Interviewer: Let's open on the surface the binder covers. The target is a four helix bundle protein from bacteria, and the binder is a nanobody. It sits across two helical stretches, one near the start of the target chain and one near its end, where greasy side chains lie among acidic ones. These are the two chains, each numbered sequentially from its first residue.
Target sequence: MSENEKLDNKEFAKILEKRTRTFAVSIIKLSGKLPNTTEGKVIKNQLTKSGTSIGANYREANRARSKADFRSKIKISESEASESQYWLEIILEMKWIKLEEMKIEIEEAGELLAIFTSIGKNLN
Starting nanobody: EVQLVESGGGLVQAGGSLRLSCVASGISSDLDFAAWYRQPPGNERDWVATILIKSTYYADSVKGRFTVSRDNAKNTLYLQMNSLEPEDTATYYCWDILNRIWGQGTLVTVSS

Computed backbone of the complex, before any changes:
């Protein structure tokens, strides 16, 4: 492989690591708007964990020591994106946050899910 | 198999515009995950722009002057290059990120 091909992989990883980190921060801020009730605290904890784990696992995937390890971490990021979607849907159905206040996070969770699904499919 | 063929390169005066095309062929070539790179004469390949589904990203040196777009019906990725400068002279390559496939390149020469 040429050095240019290696540099191209670094740019994609850099872009996506930053994008998933930006999402994690956005989720933390959004979670702060949830109610201080027992059920609100449970969802806050779950959403914060899943939303921040997407990027954390992707960062670990980029440090994988084998193809199998990389695939495993990518599938975790995919799963965490899907789980984040679910918590956001619950928040919306409970009407704890208005759609216009969480639309960006909803759309991004879906896009991150699509991205990691596509990466995972191309590993087979 | 996936193949990428770039076209649209040529000689253009500084300040001019040019649109490059990258036509993808193959079953999985929807170009949702694609990039443009360029290799100036005697130099290494530099990143220019990336498209990830709906999002676009640009190198600082081309931001505001270059626009990447996609026509899914034609399986074609475009790079619209405006306000060209001599420093933009390079062979431009299309890159399919997930399939890890380069095109053969198209030469752009910007004269002063």
């Amino acid at each position: 492989m040429s050095e240019n091909e290696k540099l191209d992989n670094k740019e994609f990883a850099k872009i996506l690591e930053k994008r998933t980190r930006t999402f994690a921060v956005s989720i933390i801020k959004l979670s702060g708007k949830l109610p201080n009730t027992t059920e609100g605290k449970v969802i806050k904890n779950q959403l914060t964990k899943s939303g921040t784990s997407i990027g954390a696992n992707y960062r670990e995937a980029n440090r994988a020591r084998s193809k199998a390890d990389f695939r495993s971490k990518i599938k975790i990021s995919e799963s965490e994106a899907s789980e984040s979607q679910y918590w956001l849907e619950i928040i919306l159905e409970m009407k704890w946050i208005k759609l216009e206040e969480m639309k960006i996070e909803i759309e991004e969770a879906g896009e991150l899910l699509a991205i990691f699904t596509s990466i995972g499919k191309n590993l087979n | 198999e996936v193949q990428l063929v770039e076209s649209g390169g040529g000689l253009v005066q500084a300040g001019g515009s040019l649109r490059l095309s990258c036509v993808a062929s193959g079953i999985s070539s929807d170009l949702d995950f694609a990039a443009w790179y360029r290799q100036p004469p005697g130099n290494e390949r530099d990143w220019v722009a990336t498209i990830l589904i709906k999002s676009t990203y640009y190198a600082d040196s081309v931001k505001g002057r270059f626009t990447v777009s996609r026509d899914n019906a034609k399986n074609t990725l475009y790079l619209q290059m405006n306000s060209l400068e001599p420093e933009d002279t390079a062979t431009y390559y299309c890159w399919d990120i997930l399939n890890r496939i380069w095109g053969q390149g198209t030469l752009v020469t910007v004269s002063s």

Designer: The middle of that surface is greasy: the target's Phe12, Ile15, Ile115 and Ile119. Around it sit the target's acids, Glu5, Asp8, Glu11 and Glu111, with Arg19 and Asn122 adding polar spots. In the starting design, the binder's Phe33 lies against the target's Phe12, Ile115 and Ser118. The binder's Leu52 and Ile97 also meet Phe12, while its Trp47, Thr50 and Tyr57 reach Ile15. At the edges, the binder's Lys54 forms a salt bridge with Glu111, and its Tyr37, Trp95 and Trp102 gather around Asp8.

Interviewer: How firmly do we know any of this?

Designer: All of it is computed. The structures are models, and each outcome is a forecast of how binding changes, not a laboratory measurement.

Interviewer: Then take the first design, which pairs two mutations, S28G in CDR1 and N99K in CDR3. What happens?

Designer: The pair is predicted to strengthen binding, so this design becomes the parent. Residue 28 has no lasting contact with the target as serine or as glycine. At position 99, asparagine's hydrogen bond to the target's Asn122 is kept by lysine, and the neighbouring Arg100 of the binder now rests against the target's Glu5. Added positive charge may suit this acidic surface, but the two mutations arrive together, so neither can be credited alone.

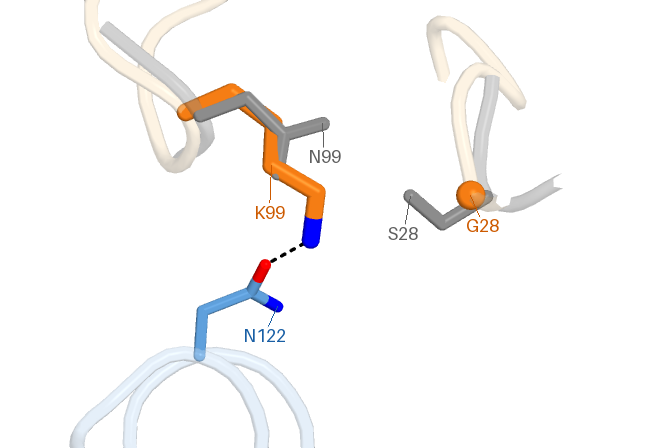
S28G and N99K near the target's Asn122, with old side chains in gray, new ones in orange and target residues in blue. Dashes in these pictures mark polar contacts in a single prediction; the text goes by what most predictions agree on, which may be fewer bonds.

Interviewer: On the parent that now carries Gly28 and Lys99, what does I53L do in CDR2?

Designer: It is predicted to be harmless, with binding about the same, and the parent stays as it is. The binder's Ile53 only grazes the target's Ala114 and Ile115. Leu53 sits more firmly against Ile115, and the binder's Leu98 picks up contact with Phe12. Isoleucine and leucine are equally large and greasy, which probably explains why the swap is tolerated.

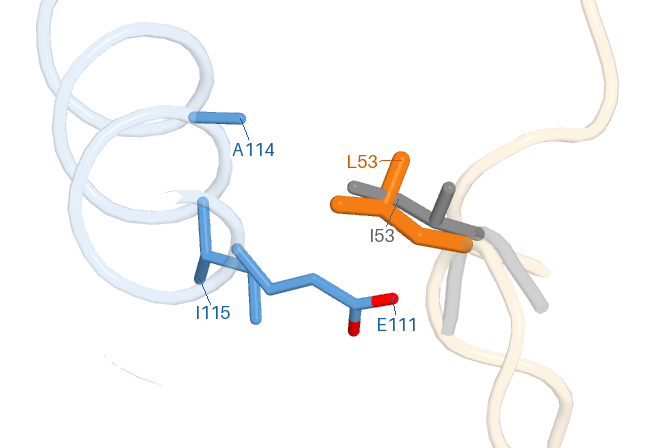
I53L beside the target's Glu111, Ala114 and Ile115.

Interviewer: Y57F removes just one hydroxyl group, also in CDR2. Does that matter?

Designer: It is predicted to weaken binding by a large margin, so the parent is kept. The binder's Tyr57 lies against the target's Ile15 and hydrogen-bonds to Arg19. With phenylalanine, the model no longer settles on a reliable placement for this residue. Phenylalanine keeps the ring but cannot make that hydrogen bond, so the hydroxyl is the likely loss.

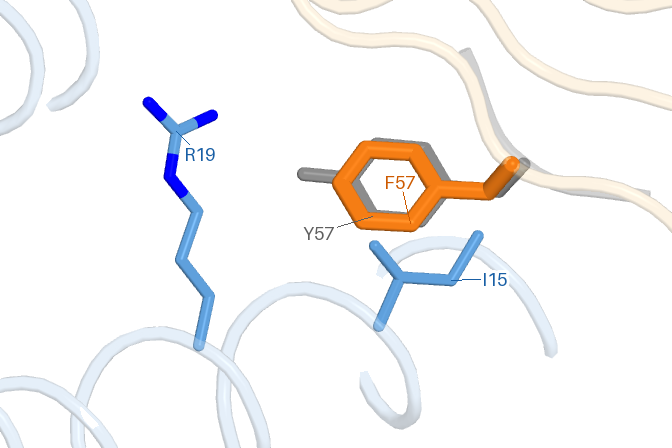
Y57F beside the target's Ile15 and Arg19.

Interviewer: The next design combines I53A in CDR2 with L98F in CDR3. How does it fare?

Designer: It is expected to reduce affinity severely, and the parent stands. Ala53 has only a faint contact with the target's Glu111. Phe98 keeps Leu98's neighbours, Ser118, Ile119 and Asn122, and adds Phe12. Elsewhere, though, the binder loses the Lys54 salt bridge to Glu111, the Lys99 hydrogen bond to Asn122 and Trp102's contact with Asp8. The larger ring at 98 may have shifted the binder, but the small alanine came with it, so the blame cannot be divided.

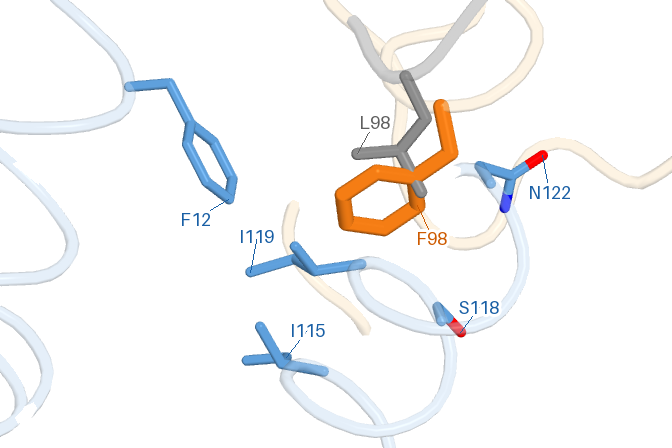
L98F among the target's Phe12, Ile115, Ser118, Ile119 and Asn122.

Interviewer: What about I53V together with Y57F?

Designer: This pair is predicted to be very harmful, and the parent is unchanged. Neither Val53 nor Phe57 is placed reliably, so the light touch on the target's Ala114 and Ile115 and the contacts with Ile15 and Arg19 all become uncertain. Y57F is already predicted to be this damaging alone, so losing the hydroxyl could account for the result; this design cannot tell us what valine adds.

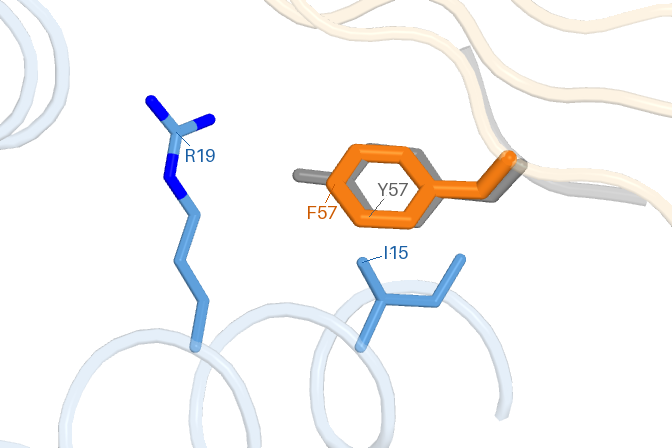
Y57F, from the design that also carries I53V, beside the target's Ile15 and Arg19.

Interviewer: And L52Q with Y57L, two neighbours in CDR2?

Designer: Binding is predicted to weaken greatly, so we stay with the parent. The binder's Leu52 rests on the target's Phe12, and Tyr57 holds Ile15 and Arg19. Neither replacement has a dependable position in the model. Glutamine puts a polar group where a greasy one met Phe12, and leucine cannot hydrogen-bond to Arg19 through its side chain. Either change might be enough, and the pair does not separate them.

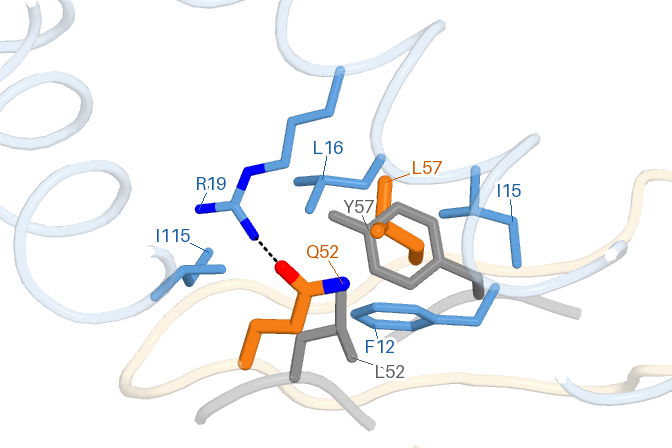
L52Q and Y57L near the target's Phe12, Ile15, Leu16, Arg19 and Ile115.

Interviewer: R100Q, in CDR3, replaces a charged side chain with a neutral polar one. What is the outcome?

Designer: It is expected to reduce affinity by a large amount, and the parent remains. The binder's Arg100 lies against the target's Glu5, whereas Gln100 hydrogen-bonds to the target's Asn9. A new hydrogen bond might look like a gain, yet the forecast is poor. The likeliest reason is the lost positive charge next to an acid.

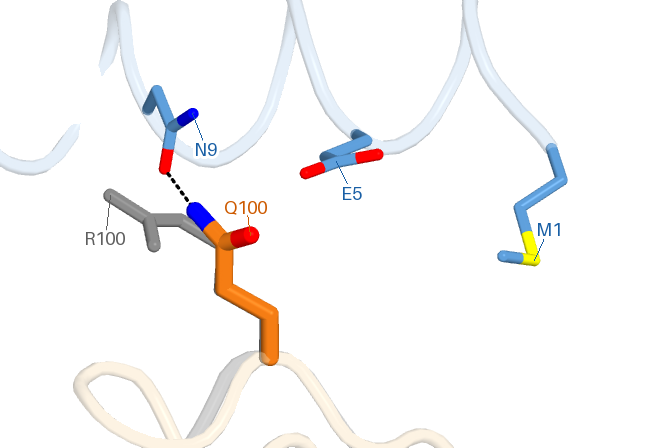
R100Q beside the target's Met1, Glu5 and Asn9.

Interviewer: Here is I53V by itself. It trims only a little from the side chain.

Designer: Even so, it is predicted to be very harmful, and the parent does not change. Ile53's light contact with the target's Ala114 and Ile115 gives way to a faint one with Glu111, and the binder's Lys99 loses its hydrogen bond to Asn122. Valine is smaller than isoleucine or leucine, so it may fill the space less well. Still, these modest contact changes do not fully explain so large a drop.

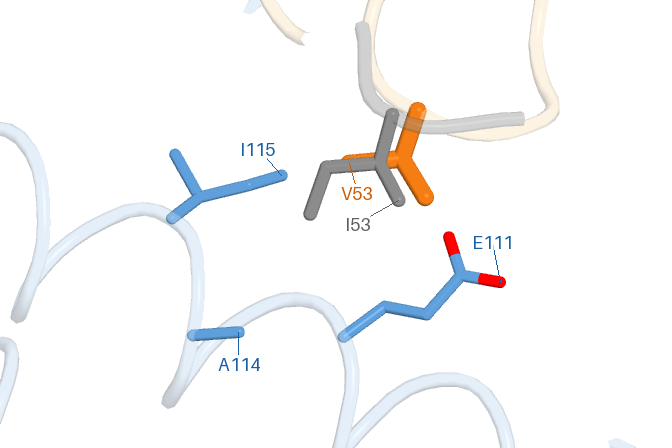
I53V beside the target's Glu111, Ala114 and Ile115.

Interviewer: Now Y57F appears with L98N in CDR3. Where does that land?

Designer: It is predicted to weaken binding sharply, leaving the parent in place. The binder's Leu98 normally covers the target's Ser118, Ile119 and Asn122, but neither Asn98 nor Phe57 is placed with any certainty. Polar asparagine is probably a poor match for Ile119. Y57F is severe enough alone, however, that the effect of L98N stays unknown.

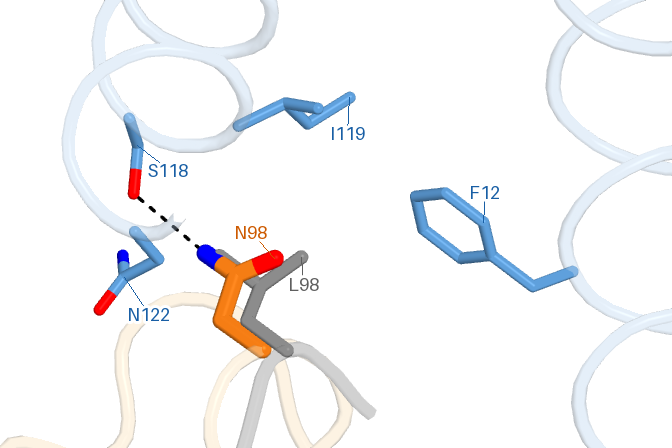
L98N near the target's Phe12, Ser118, Ile119 and Asn122.

Interviewer: F33S in CDR1 and L52Y in CDR2 come as a pair. What do they do?

Designer: The pair is expected to reduce affinity severely, and the parent is retained. Before the change, the binder's Phe33 covers the target's Phe12, Ile115 and Ser118, and Leu52 also meets Phe12. Afterwards the model is unsure where either new residue goes. Small, polar serine cannot replace phenylalanine's broad greasy surface, which is one plausible cause, though the bulkier tyrosine may share the blame.

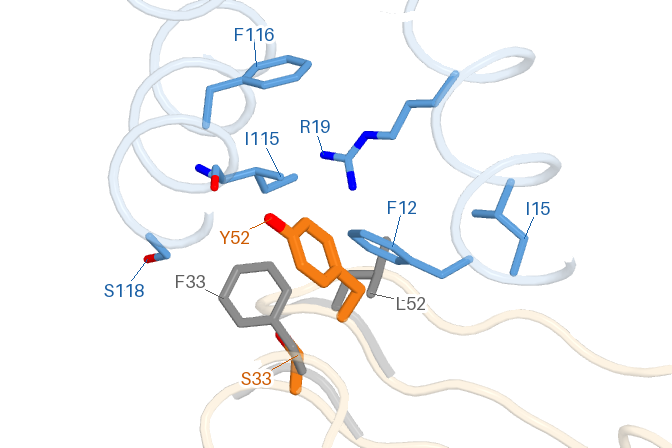
L52Y and F33S, with the variant laid onto the earlier design's pose, near the target's Phe12, Ile15, Arg19, Ile115, Phe116 and Ser118.

Interviewer: Then L52W, a much larger greasy side chain at the same CDR2 position, tried alone?

Designer: It is predicted to be very harmful, so the parent holds. Leu52 sits against the target's Phe12, but Trp52 finds no reliable position. Tryptophan is greasy enough for this neighbourhood, so its size is the likelier problem.

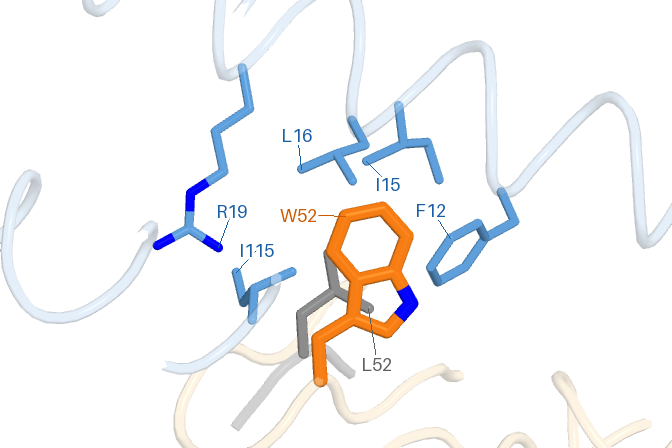
L52W near the target's Phe12, Ile15, Leu16, Arg19 and Ile115.

Interviewer: And L52I, which keeps the size and changes only the shape?

Designer: This one is predicted to strengthen binding, and it becomes the new parent. Leu52 meets only the target's Phe12, while Ile52 meets both Phe12 and Ile115. Isoleucine is as greasy as leucine but branches closer to the main chain, a shape that seems to suit the space between those two target residues.

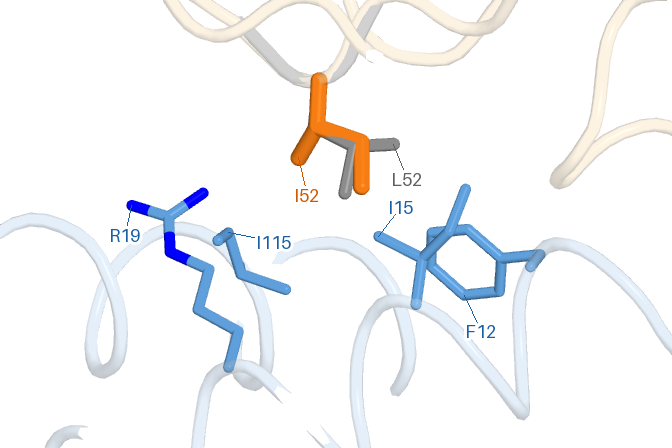
L52I near the target's Phe12, Ile15, Arg19 and Ile115.

Interviewer: With Ile52 now in the parent, what does W95K do in CDR3?

Designer: It is predicted to be harmful, and the parent with Ile52 is kept. The binder's Trp95 lies against the target's Asp8, while Lys95 forms a salt bridge with Glu111. The whole binder also sits differently, so this is more than a local exchange. One new charge pair probably does not repay the loss of a large aromatic surface.

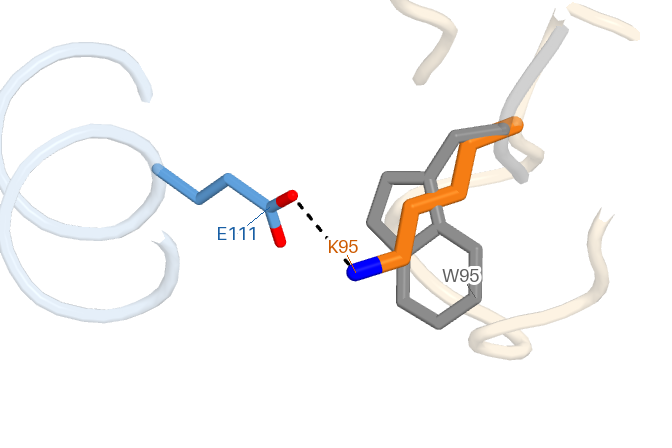
W95K beside the target's Glu111, with the old binder laid onto the new pose.

Interviewer: L31F in CDR1 is paired with R100Q. Does the new partner change the picture?

Designer: Binding is still predicted to weaken, though less drastically than when R100Q was tried on the earlier parent. We keep the current one. Residue 31 has no lasting contact with the target before or after. In this parent, Arg100 only brushes the target's Glu5, Lys6 and Asn9; Gln100 hydrogen-bonds to Asn9, and the binder's Leu98 loses Ile119. The missing positive charge again looks relevant, but L31F's share is unknown.

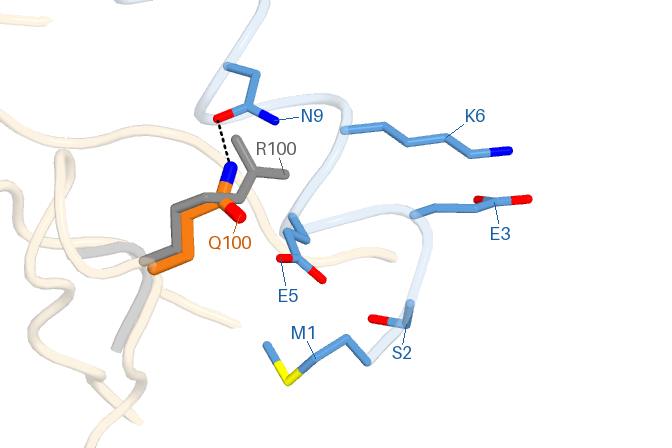
R100Q, from the design that also carries L31F, near the target's Met1, Ser2, Glu3, Glu5, Lys6 and Asn9.

Interviewer: What of I52K with L98I?

Designer: It is expected to reduce affinity by a large amount, and the parent stays. Ile52 touches the target's Phe12 and Ile115, and Leu98 touches Ser118, Ile119 and Asn122. Neither replacement is placed dependably. A charged lysine facing two greasy residues is the more obvious mismatch, but L98I is not tested alone.

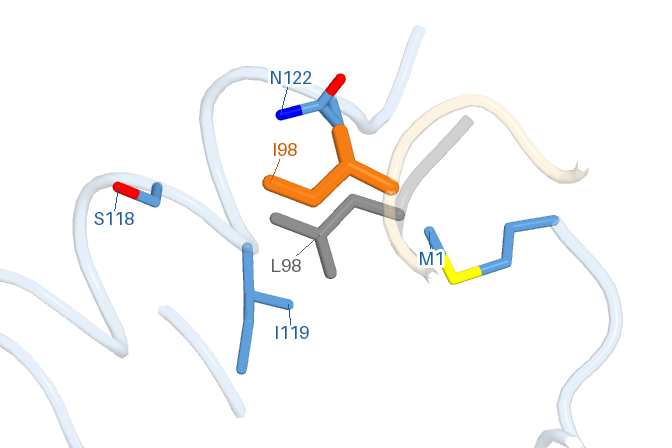
L98I, with the variant laid onto the earlier design's pose, near the target's Met1, Ser118, Ile119 and Asn122.

Interviewer: T50V in CDR2 now joins R100Q. How is that predicted to turn out?

Designer: Very harmful, so the parent is untouched. Val50 keeps threonine's contact with the target's Ile15, while Gln100 has only a slight contact with Asn9. Losing arginine's charge near Glu5 is again a reasonable suspect, but a cost from T50V cannot be excluded.

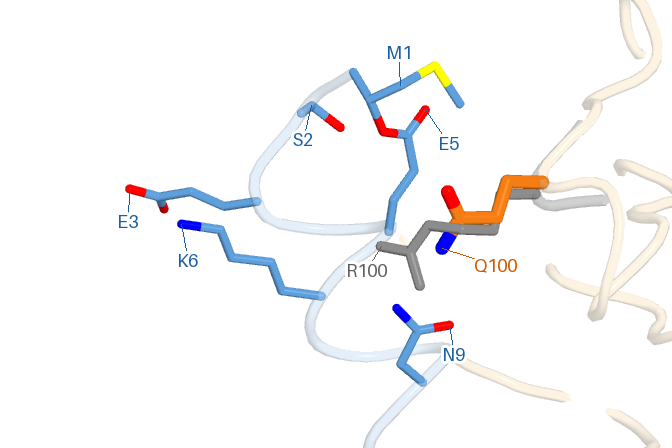
R100Q, from the design that also carries T50V, near the target's Met1, Ser2, Glu3, Glu5, Lys6 and Asn9.

Interviewer: R100V puts a greasy side chain at that position, with no partner mutation. Is it any better?

Designer: No, it is predicted to weaken binding, and the parent remains. Yet the contacts look richer: Val100 rests on the target's Glu5, the binder's Tyr37 hydrogen-bonds to Asp8, and its Arg45 meets Asn4. Those gains do not explain the decline. Valine, like glutamine, lacks arginine's positive charge, and that is the simplest reading.

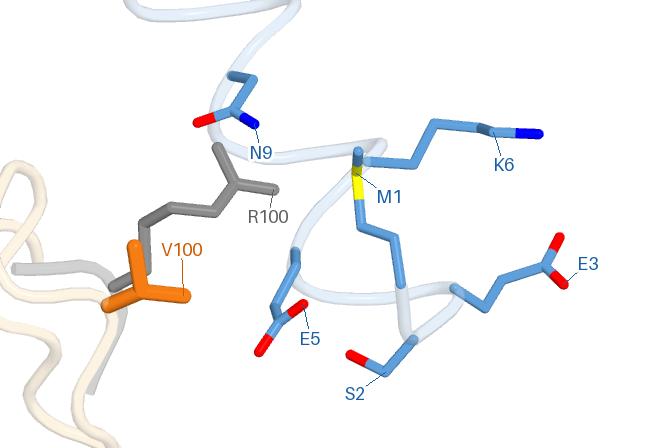
R100V near the target's Met1, Ser2, Glu3, Glu5, Lys6 and Asn9.

Interviewer: And Y57W, a larger aromatic residue in place of the CDR2 tyrosine?

Designer: It is expected to reduce affinity severely, and the parent is kept. Trp57 still lies against the target's Ile15, and the binder's Trp102 gains contact with Asn4, but the hydrogen bond to Arg19 is gone. Keeping the greasy contact is evidently not enough in the model, which again points to the tyrosine hydroxyl.

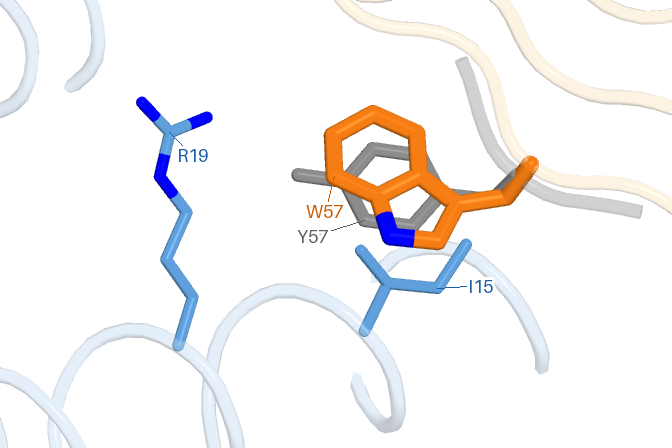
Y57W beside the target's Ile15 and Arg19.

Interviewer: Which design is the overall best, then?

Designer: The parent we have just kept, which is the start plus S28G, N99K and L52I. It is predicted to bind far better than the starting design.
Final nanobody: EVQLVESGGGLVQAGGSLRLSCVASGIGSDLDFAAWYRQPPGNERDWVATIIIKSTYYADSVKGRFTVSRDNAKNTLYLQMNSLEPEDTATYYCWDILKRIWGQGTLVTVSS

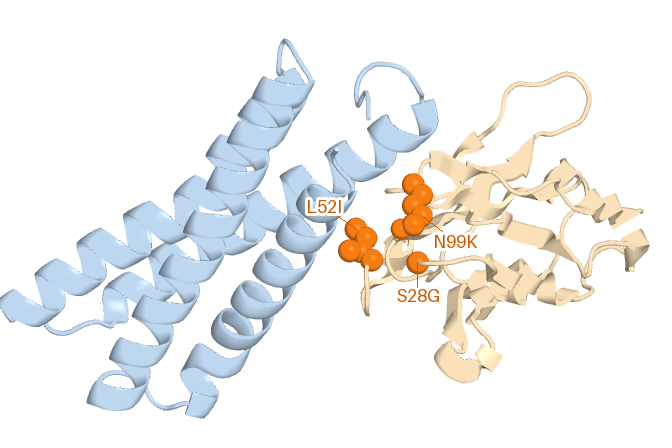
The whole final complex, with the target in pale blue, the binder in pale orange and the side chains that differ from the start as orange spheres.

Interviewer: So what does this target want from a binder?

Designer: The predictions favor a greasy, well-fitted centre. The binder's Phe33, Ile52 and Ile97 meet the target's Phe12, with Phe33 and Ile52 also reaching Ile115. Position 52 needs a greasy side chain of moderate size: isoleucine is favored over leucine, and tryptophan fails alone. Glutamine, tyrosine and lysine there appear only in poor pairs. Position 53 accepts isoleucine or leucine but not the smaller valine. At 33, keeping the large aromatic is sensible, though serine was tried only alongside another mutation.

Interviewer: And around that centre?

Designer: Keep Tyr57. It combines contact with the target's Ile15 and a hydrogen bond to Arg19, and neither phenylalanine nor tryptophan is predicted to replace it. Keep a positive charge at 100, near Glu5, because glutamine and valine both do worse. Trp95 is favored over lysine beside Asp8. Leu98 covers Ser118, Ile119 and Asn122; phenylalanine, asparagine and isoleucine all appear there in poor designs, but always with a partner, so that lesson is tentative. The benefit of Gly28 and Lys99 likewise belongs to the pair.

Interviewer: What should a designer avoid?

Designer: The predictions argue against oversized side chains at 52, trimming 53, and giving up the hydroxyl at 57 or the charge at 100. They also warn against counting contacts alone: R100Q gains a hydrogen bond and R100V gains several contacts, yet both are predicted to weaken binding.